# Designing a nanobody against endoribonuclease YbeY

The target is endoribonuclease YbeY from a Chloroflexota bacterium: MLRRLVAFAGDVEPTLPAGDWTVTLRLTNDEQIAEIHDRFFGDPTPTDVITFPSGDALTSEEGYFGDIVVSVMTAAENAAAMQHSANREIAFLLLHGLLHLSGYDDATDGDREIMLARQSLILDLFEQAEEPDW

The starting nanobody (numbered sequentially, not by an antibody scheme): QVQLQESGGGLVQAGGSLRLSCKASGITVSSYDMTWYRQAPGKERELVALILVSGKIFTVDSVKGRFTISRDNVQNTVYLEMNNLKPEDTAVYYCNAFDVRDIRMYWGQGTQVTVSS

The two are predicted to dock like this:
Amino acid sequence: MLRRLVAFAGDVEPTLPAGDWTVTLRLTNDEQIAEIHDRFFGDPTPTDVITFPSGDALTSEEGYFGDIVVSVMTAAENAAAMQHSANREIAFLLLHGLLHLSGYDDATDGDREIMLARQSLILDLFEQAEEPDW
Amino acid sequence: QVQLQESGGGLVQAGGSLRLSCKASGITVSSYDMTWYRQAPGKERELVALILVSGKIFTVDSVKGRFTISRDNVQNTVYLEMNNLKPEDTAVYYCNAFDVRDIRMYWGQGTQVTVSS
């Protein structure tokens, strides 16, 4: 299902490249993501998603877009708070990572609002087109 | 300066029809992803219909077959044709343009649609 979401996002979202490209999704827990967060960003707190853009040569020549790391524990907590499935929340965080890789930023409230609106738009359209079981 | 101006809202009885217009200035509607959203009192804003730069159209299931998005490049206007209106369609309707170059959205001020039973 998540592979279909990535393909669908590529069809709808203009900041994502046309053609064939790939991204790696890594599912982890709060402890491991906090270690990654501290090691690479100097922040030992857990976070829901971290993105790593691919290197210059790999991105341009092989169509590799980057890595997206998601905490399934944080996703489950978010999903419970929002009253939707954990799988739906993982999909939402995957889209968040994709938009970061494509050039979105959430440094300001205005930027975050735009990013969340695009994530929601893509997920809503996907859910109607593909009828996922999440 | 980008401006989107919605018009065509109003009060209509259930089963009726309305045509909303979103006239743009400062942009060319054929060069932007254009979207209609709506927000009912006490509810979150929700997607209604989208027309991509490519011309590809998406319409949410709750209004599919009743609402049609279109654009007129000569008038630089996007439309939402609303047929067989229901009380649950009552909302403020907003036009939105997405600028991929700057990752920016432009919003209209909205037009009220009220469907009485």

All structures here are modeled, and every statement about binding is a prediction from those models, not a measurement.

## CDR3 and the target loop around P14

What happens when the binder's V100, in CDR3, becomes proline (V100→P)?

Result: Predicted binding is stronger, and this variant becomes the running best. V100 lay against the target's P14 and T15, while the proline touches only P14. Added contact cannot explain the gain, but proline restricts the backbone and may hold CDR3 in a suitable shape.

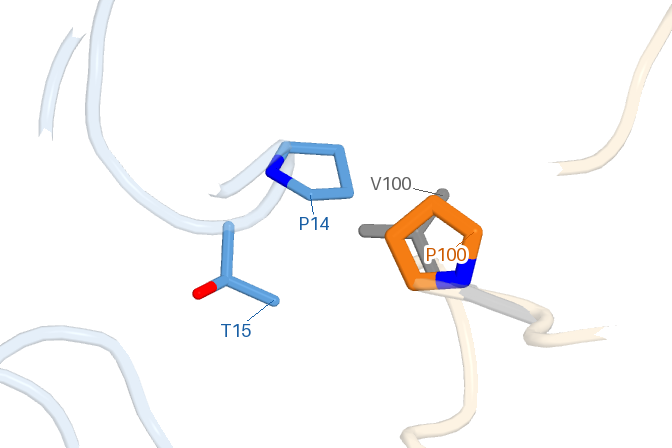
V100→P beside target P14 and T15, with the old side chain in gray, the new one in orange and target residues in blue. These views use one predicted model apiece and draw its polar contacts as dashes; a bond that most other predictions lack is treated as absent in the text.

How does the design respond to F98→L, also in CDR3?

Result: The variant scores far below the running best and is dropped. F98 nestles among the target's P14, Y104 and R118, and with leucine the model finds no reliable placement for the binder. Leucine is hydrophobic too, but probably cannot span this site as a broad aromatic ring does.

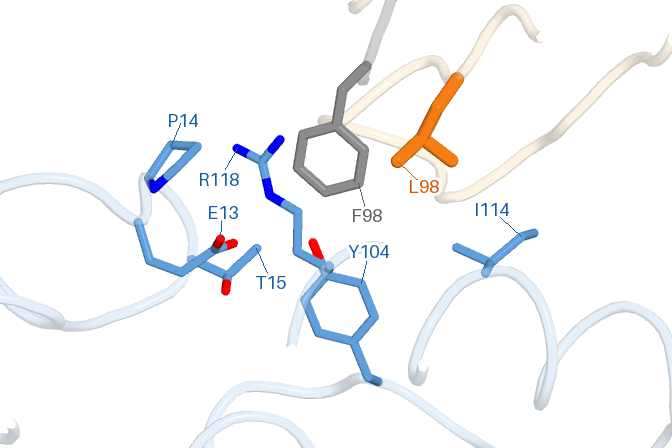
F98→L with target P14, Y104, R118 and their neighbors.

## The CDRs and the target surface around G10

What comes of combining Y32→L in CDR1, S54→R in CDR2, and R101→T and R104→K in CDR3?

Result: This variant is predicted to bind more tightly, and all four changes carry forward. S54 had no lasting contact, whereas the long arginine hydrogen-bonds to the backbone of target G10 and L16. Binder positions 32 and 101 stay clear of the target, and 104 only grazes target I114 before and after. The binder's D33 also gains contact with target P14, and its L50 shifts from target L121 to L125. R54 is the most visible difference, but no single change can take the credit.

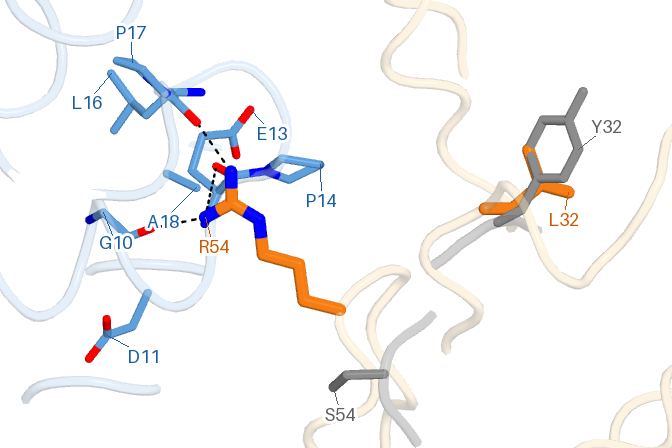
S54→R and Y32→L, shown with target G10, L16 and nearby residues.

And if that new arginine becomes asparagine, R54→N?

Result: Predicted binding is about the same, so R54 stays. The shorter asparagine loses the hydrogen bonds to target G10 and L16 and merely brushes D11. Those bonds therefore seem dispensable, which cautions against crediting them with the previous gain.

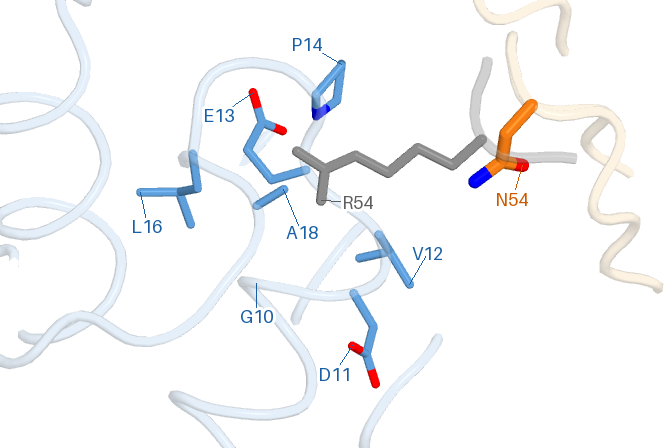
R54→N near target G10, D11 and L16.

## Around R118 and the neighboring loops

What does D33→P do in CDR1?

Result: The change is predicted to be severely damaging and is discarded. The binder's D33 touches target P14 and forms a salt bridge with R118, while the proline variant has no dependable bound arrangement. Proline removes the negative charge and constrains the backbone, and either could be responsible.

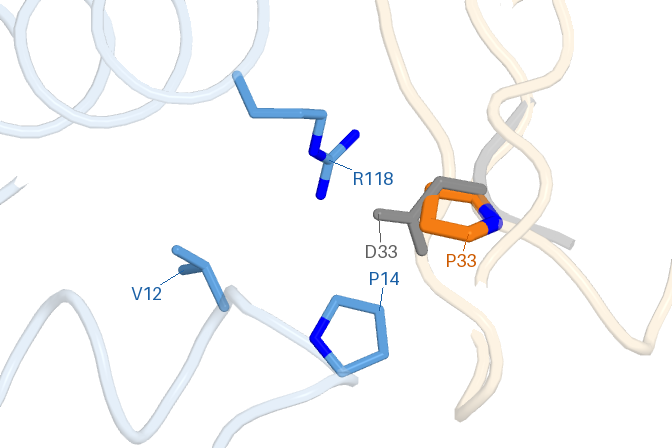
D33→P laid onto the earlier design's pose, with target V12, P14 and R118.

How does L50→E, in CDR2, fare?

Result: Predicted binding is far weaker, and L50 is retained. The leucine rested on target L125. Glutamate forms a salt bridge with R118 instead, but the binder's R54 loses its hydrogen bonds, its T59 loses a backbone hydrogen bond to target Q128, and its D61 ends up near the like-charged target E131. A charge beside the target's leucines probably costs more than the salt bridge repays, and it appears to unsettle the wider interface.

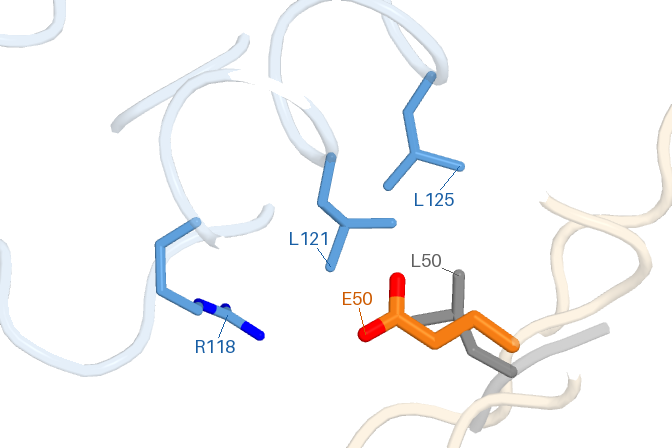
L50→E with target R118, L121 and L125.

What follows from making D33→N, L52→V, T59→V and F98→G together, across all three CDRs?

Result: The combination scores far below the running best and is set aside. No convincing complex emerges. Previously, the binder's D33 paired with target R118, L52 lay on V12, T59 made a backbone hydrogen bond to Q128, and F98 sat among P14, Y104 and R118. Losing the charge at 33 and the ring at 98 are plausible causes, but this variant cannot separate them from the other changes.

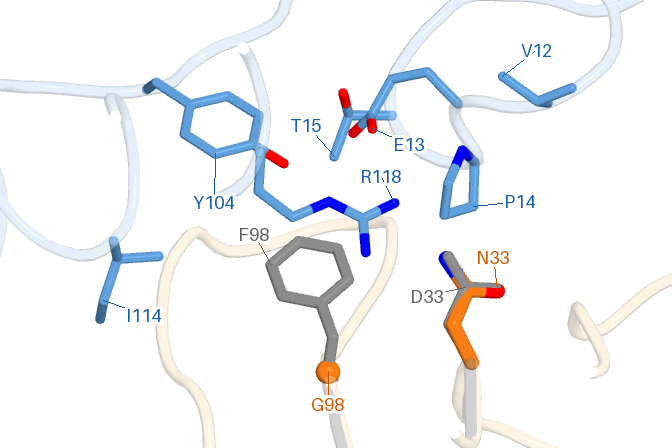
F98→G and D33→N laid onto the earlier design's pose, with target P14, Y104, R118 and their neighbors.

What about V53→T and R54→Q in CDR2, with P100→S and I103→V in CDR3?

Result: This variant is predicted to bind much more weakly, and none of its changes is kept. Threonine at 53 loses valine's contact with target P14, and glutamine at 54 only skims D11 instead of bonding to G10 and L16. Serine at 100 still touches P14 but lacks proline's rigidity. The binder's I103 reached target T15, G103 and Y104, whereas valine reaches only Y104. Since R54→N was tolerated, thinner hydrophobic packing and a looser CDR3 are the likelier explanations, though neither is isolated.

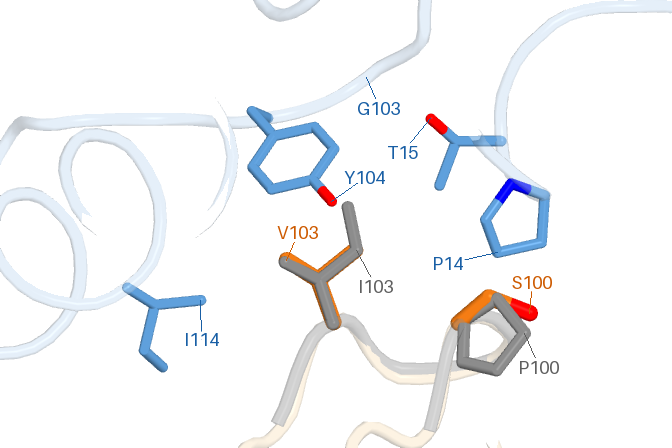
I103→V and P100→S with target P14, T15, G103, Y104 and I114.

How does F98→L fare on the current running best, which has four changes it lacked at the earlier attempt?

Result: Predicted binding is weaker, so F98 remains. This time the binder can be placed, and the leucine keeps contact with target R118 but loses P14 and Y104. The penalty is milder than before, and the lost contacts support the idea that the ring bridges residues that leucine cannot.

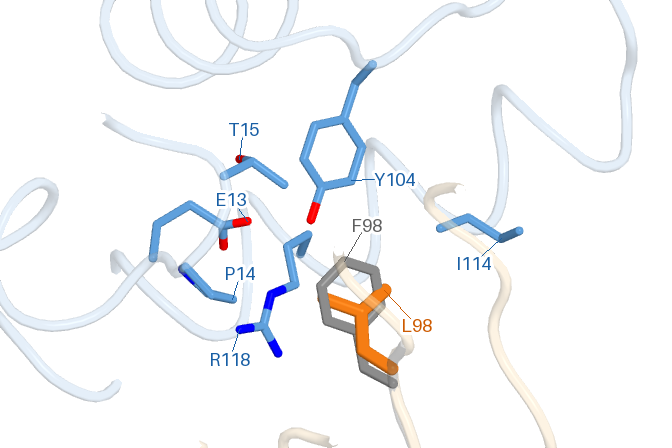
F98→L with target P14, Y104, I114 and R118 among the residues drawn.

What is the effect of M105→V in CDR3?

Result: The change is predicted to be tolerated, with no real gain, and M105 stays. Methionine stretches along the target helix over I114, A117 and R118, while valine touches only I114. The binder's D61 also loses its contacts with target Q128. Neither the long side chain nor those contacts seem essential here.

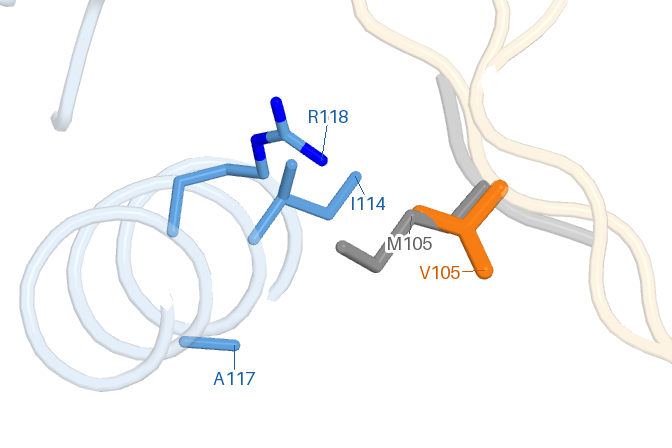
M105→V against target I114, A117 and R118.

## CDR2, CDR3 and the stretch from D11 to P14

What happens with L52→N in CDR2?

Result: The change is computed to be favorable, and this variant becomes the running best. Leucine simply leaned on target V12, whereas asparagine hydrogen-bonds to the backbone of D11 and V12. These residues lie at the end of a helix, where backbone groups often lack partners, so a short amide plausibly suits the spot. Elsewhere, the binder's L47 gains contact with target L125 and V60 with Q128. Its L50 leaves L125, I103 leaves T15, and T59 loses its bond to Q128.

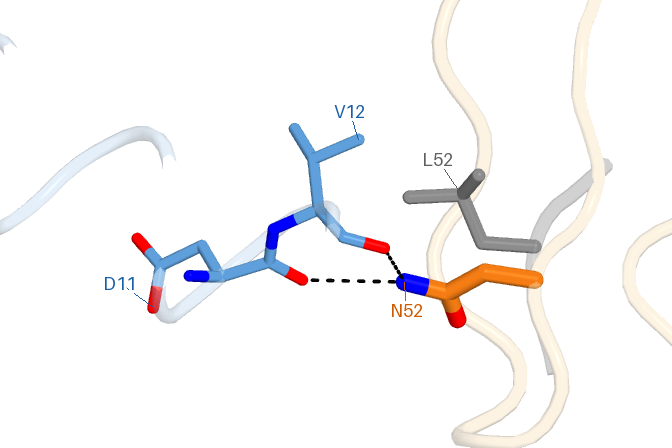
L52→N beside target D11 and V12.

How does the new running best respond to F98→G alone?

Result: Predicted binding is far weaker, and the change is rejected. The ring now contacts target I114 as well as P14, Y104 and R118, and without it the binder has no trustworthy position. Glycine presumably leaves a cavity and makes CDR3 more flexible.

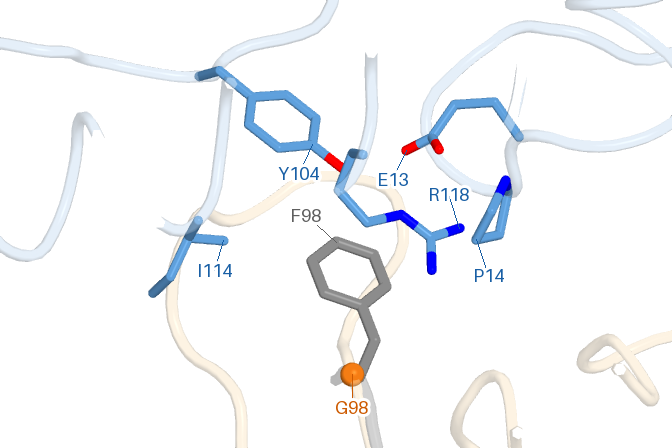
F98→G laid onto the earlier design's pose, with target E13, P14, Y104, I114 and R118.

What do D33→E in CDR1, F58→V in CDR2, and F98→W and I103→W in CDR3 do together?

Result: The set is computed to be highly unfavorable and is not carried forward. The model cannot settle on a complex. Glutamate keeps the charge that paired D33 with target R118, but on a longer side chain. Valine removes the ring that covered target F8, V12 and L125. The tryptophans may crowd the area around target Y104, which F98 and I103 both touched. Any of these could account for the loss.

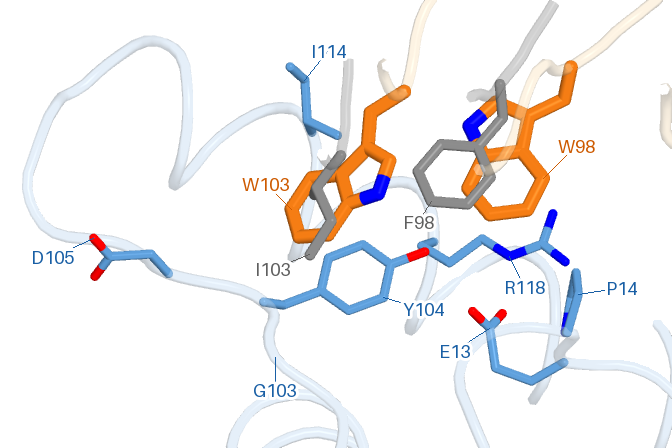
F98→W and I103→W with target P14, G103, Y104, R118 and their neighbors.

## CDR1 and the helix bearing L121

What does T35→I bring in CDR1?

Result: The variant scores level with the running best, which keeps T35. Threonine hardly reached target L121, and isoleucine sits properly against it. The hydrophobic pairing is chemically sensible, yet the extra contact yields no clear predicted benefit.

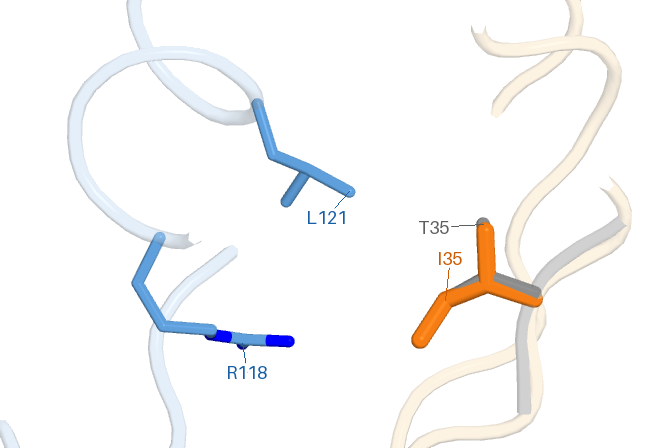
T35→I near target R118 and L121.

And S31→L, in the same loop?

Result: Predicted binding is essentially unchanged, and S31 stays. Neither side chain holds a contact with the target, so the added hydrophobic surface seems to have nothing to bind.

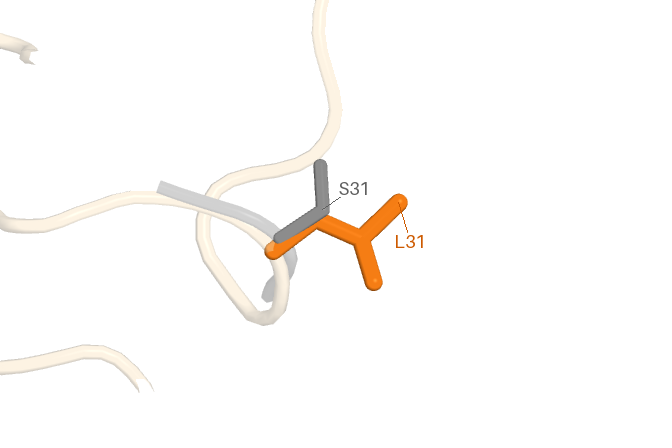
S31→L, with no target residue close enough to be drawn.

## The whole interface

The best design overall is the L52→N variant, which also carries Y32→L, S54→R, V100→P, R101→T and R104→K. It is predicted to bind much more tightly than the starting nanobody, and its modeled interface is moderately confident.

Its sequence: QVQLQESGGGLVQAGGSLRLSCKASGITVSSLDMTWYRQAPGKERELVALINVRGKIFTVDSVKGRFTISRDNVQNTVYLEMNNLKPEDTAVYYCNAFDPTDIKMYWGQGTQVTVSS

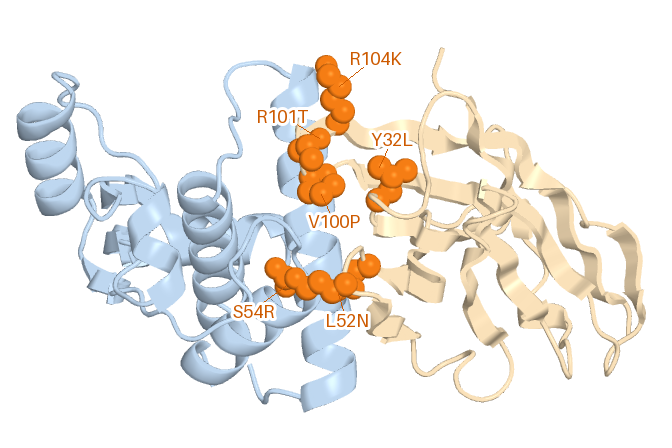
The final complex, with the target in pale blue, the binder in pale orange and side chains that differ from the start as orange spheres.

The predictions favor phenylalanine at binder position 98, among target P14, Y104, I114 and R118, and aspartate at 33, paired with R118. They also favor proline at 100 against P14, and asparagine at 52 to meet the backbone of D11 and V12.

Hydrophobic binder residues surround these: V53 on target P14, I103 on G103 and Y104, F58 on F8, V12 and L125, and L47 on L121 and L125. Toward the edges, the binder's K56 forms a salt bridge with target D11, and V60 and D61 meet Q128. None of these positions was changed alone, so their individual importance is uncertain. Binder positions 31, 35, 54 and 105 each accepted a substitution with little predicted effect.

The predictions argue against shrinking the side chain at 98, putting proline at 33, or placing a negative charge at 50 beside the target's leucines, even when it gains a salt bridge.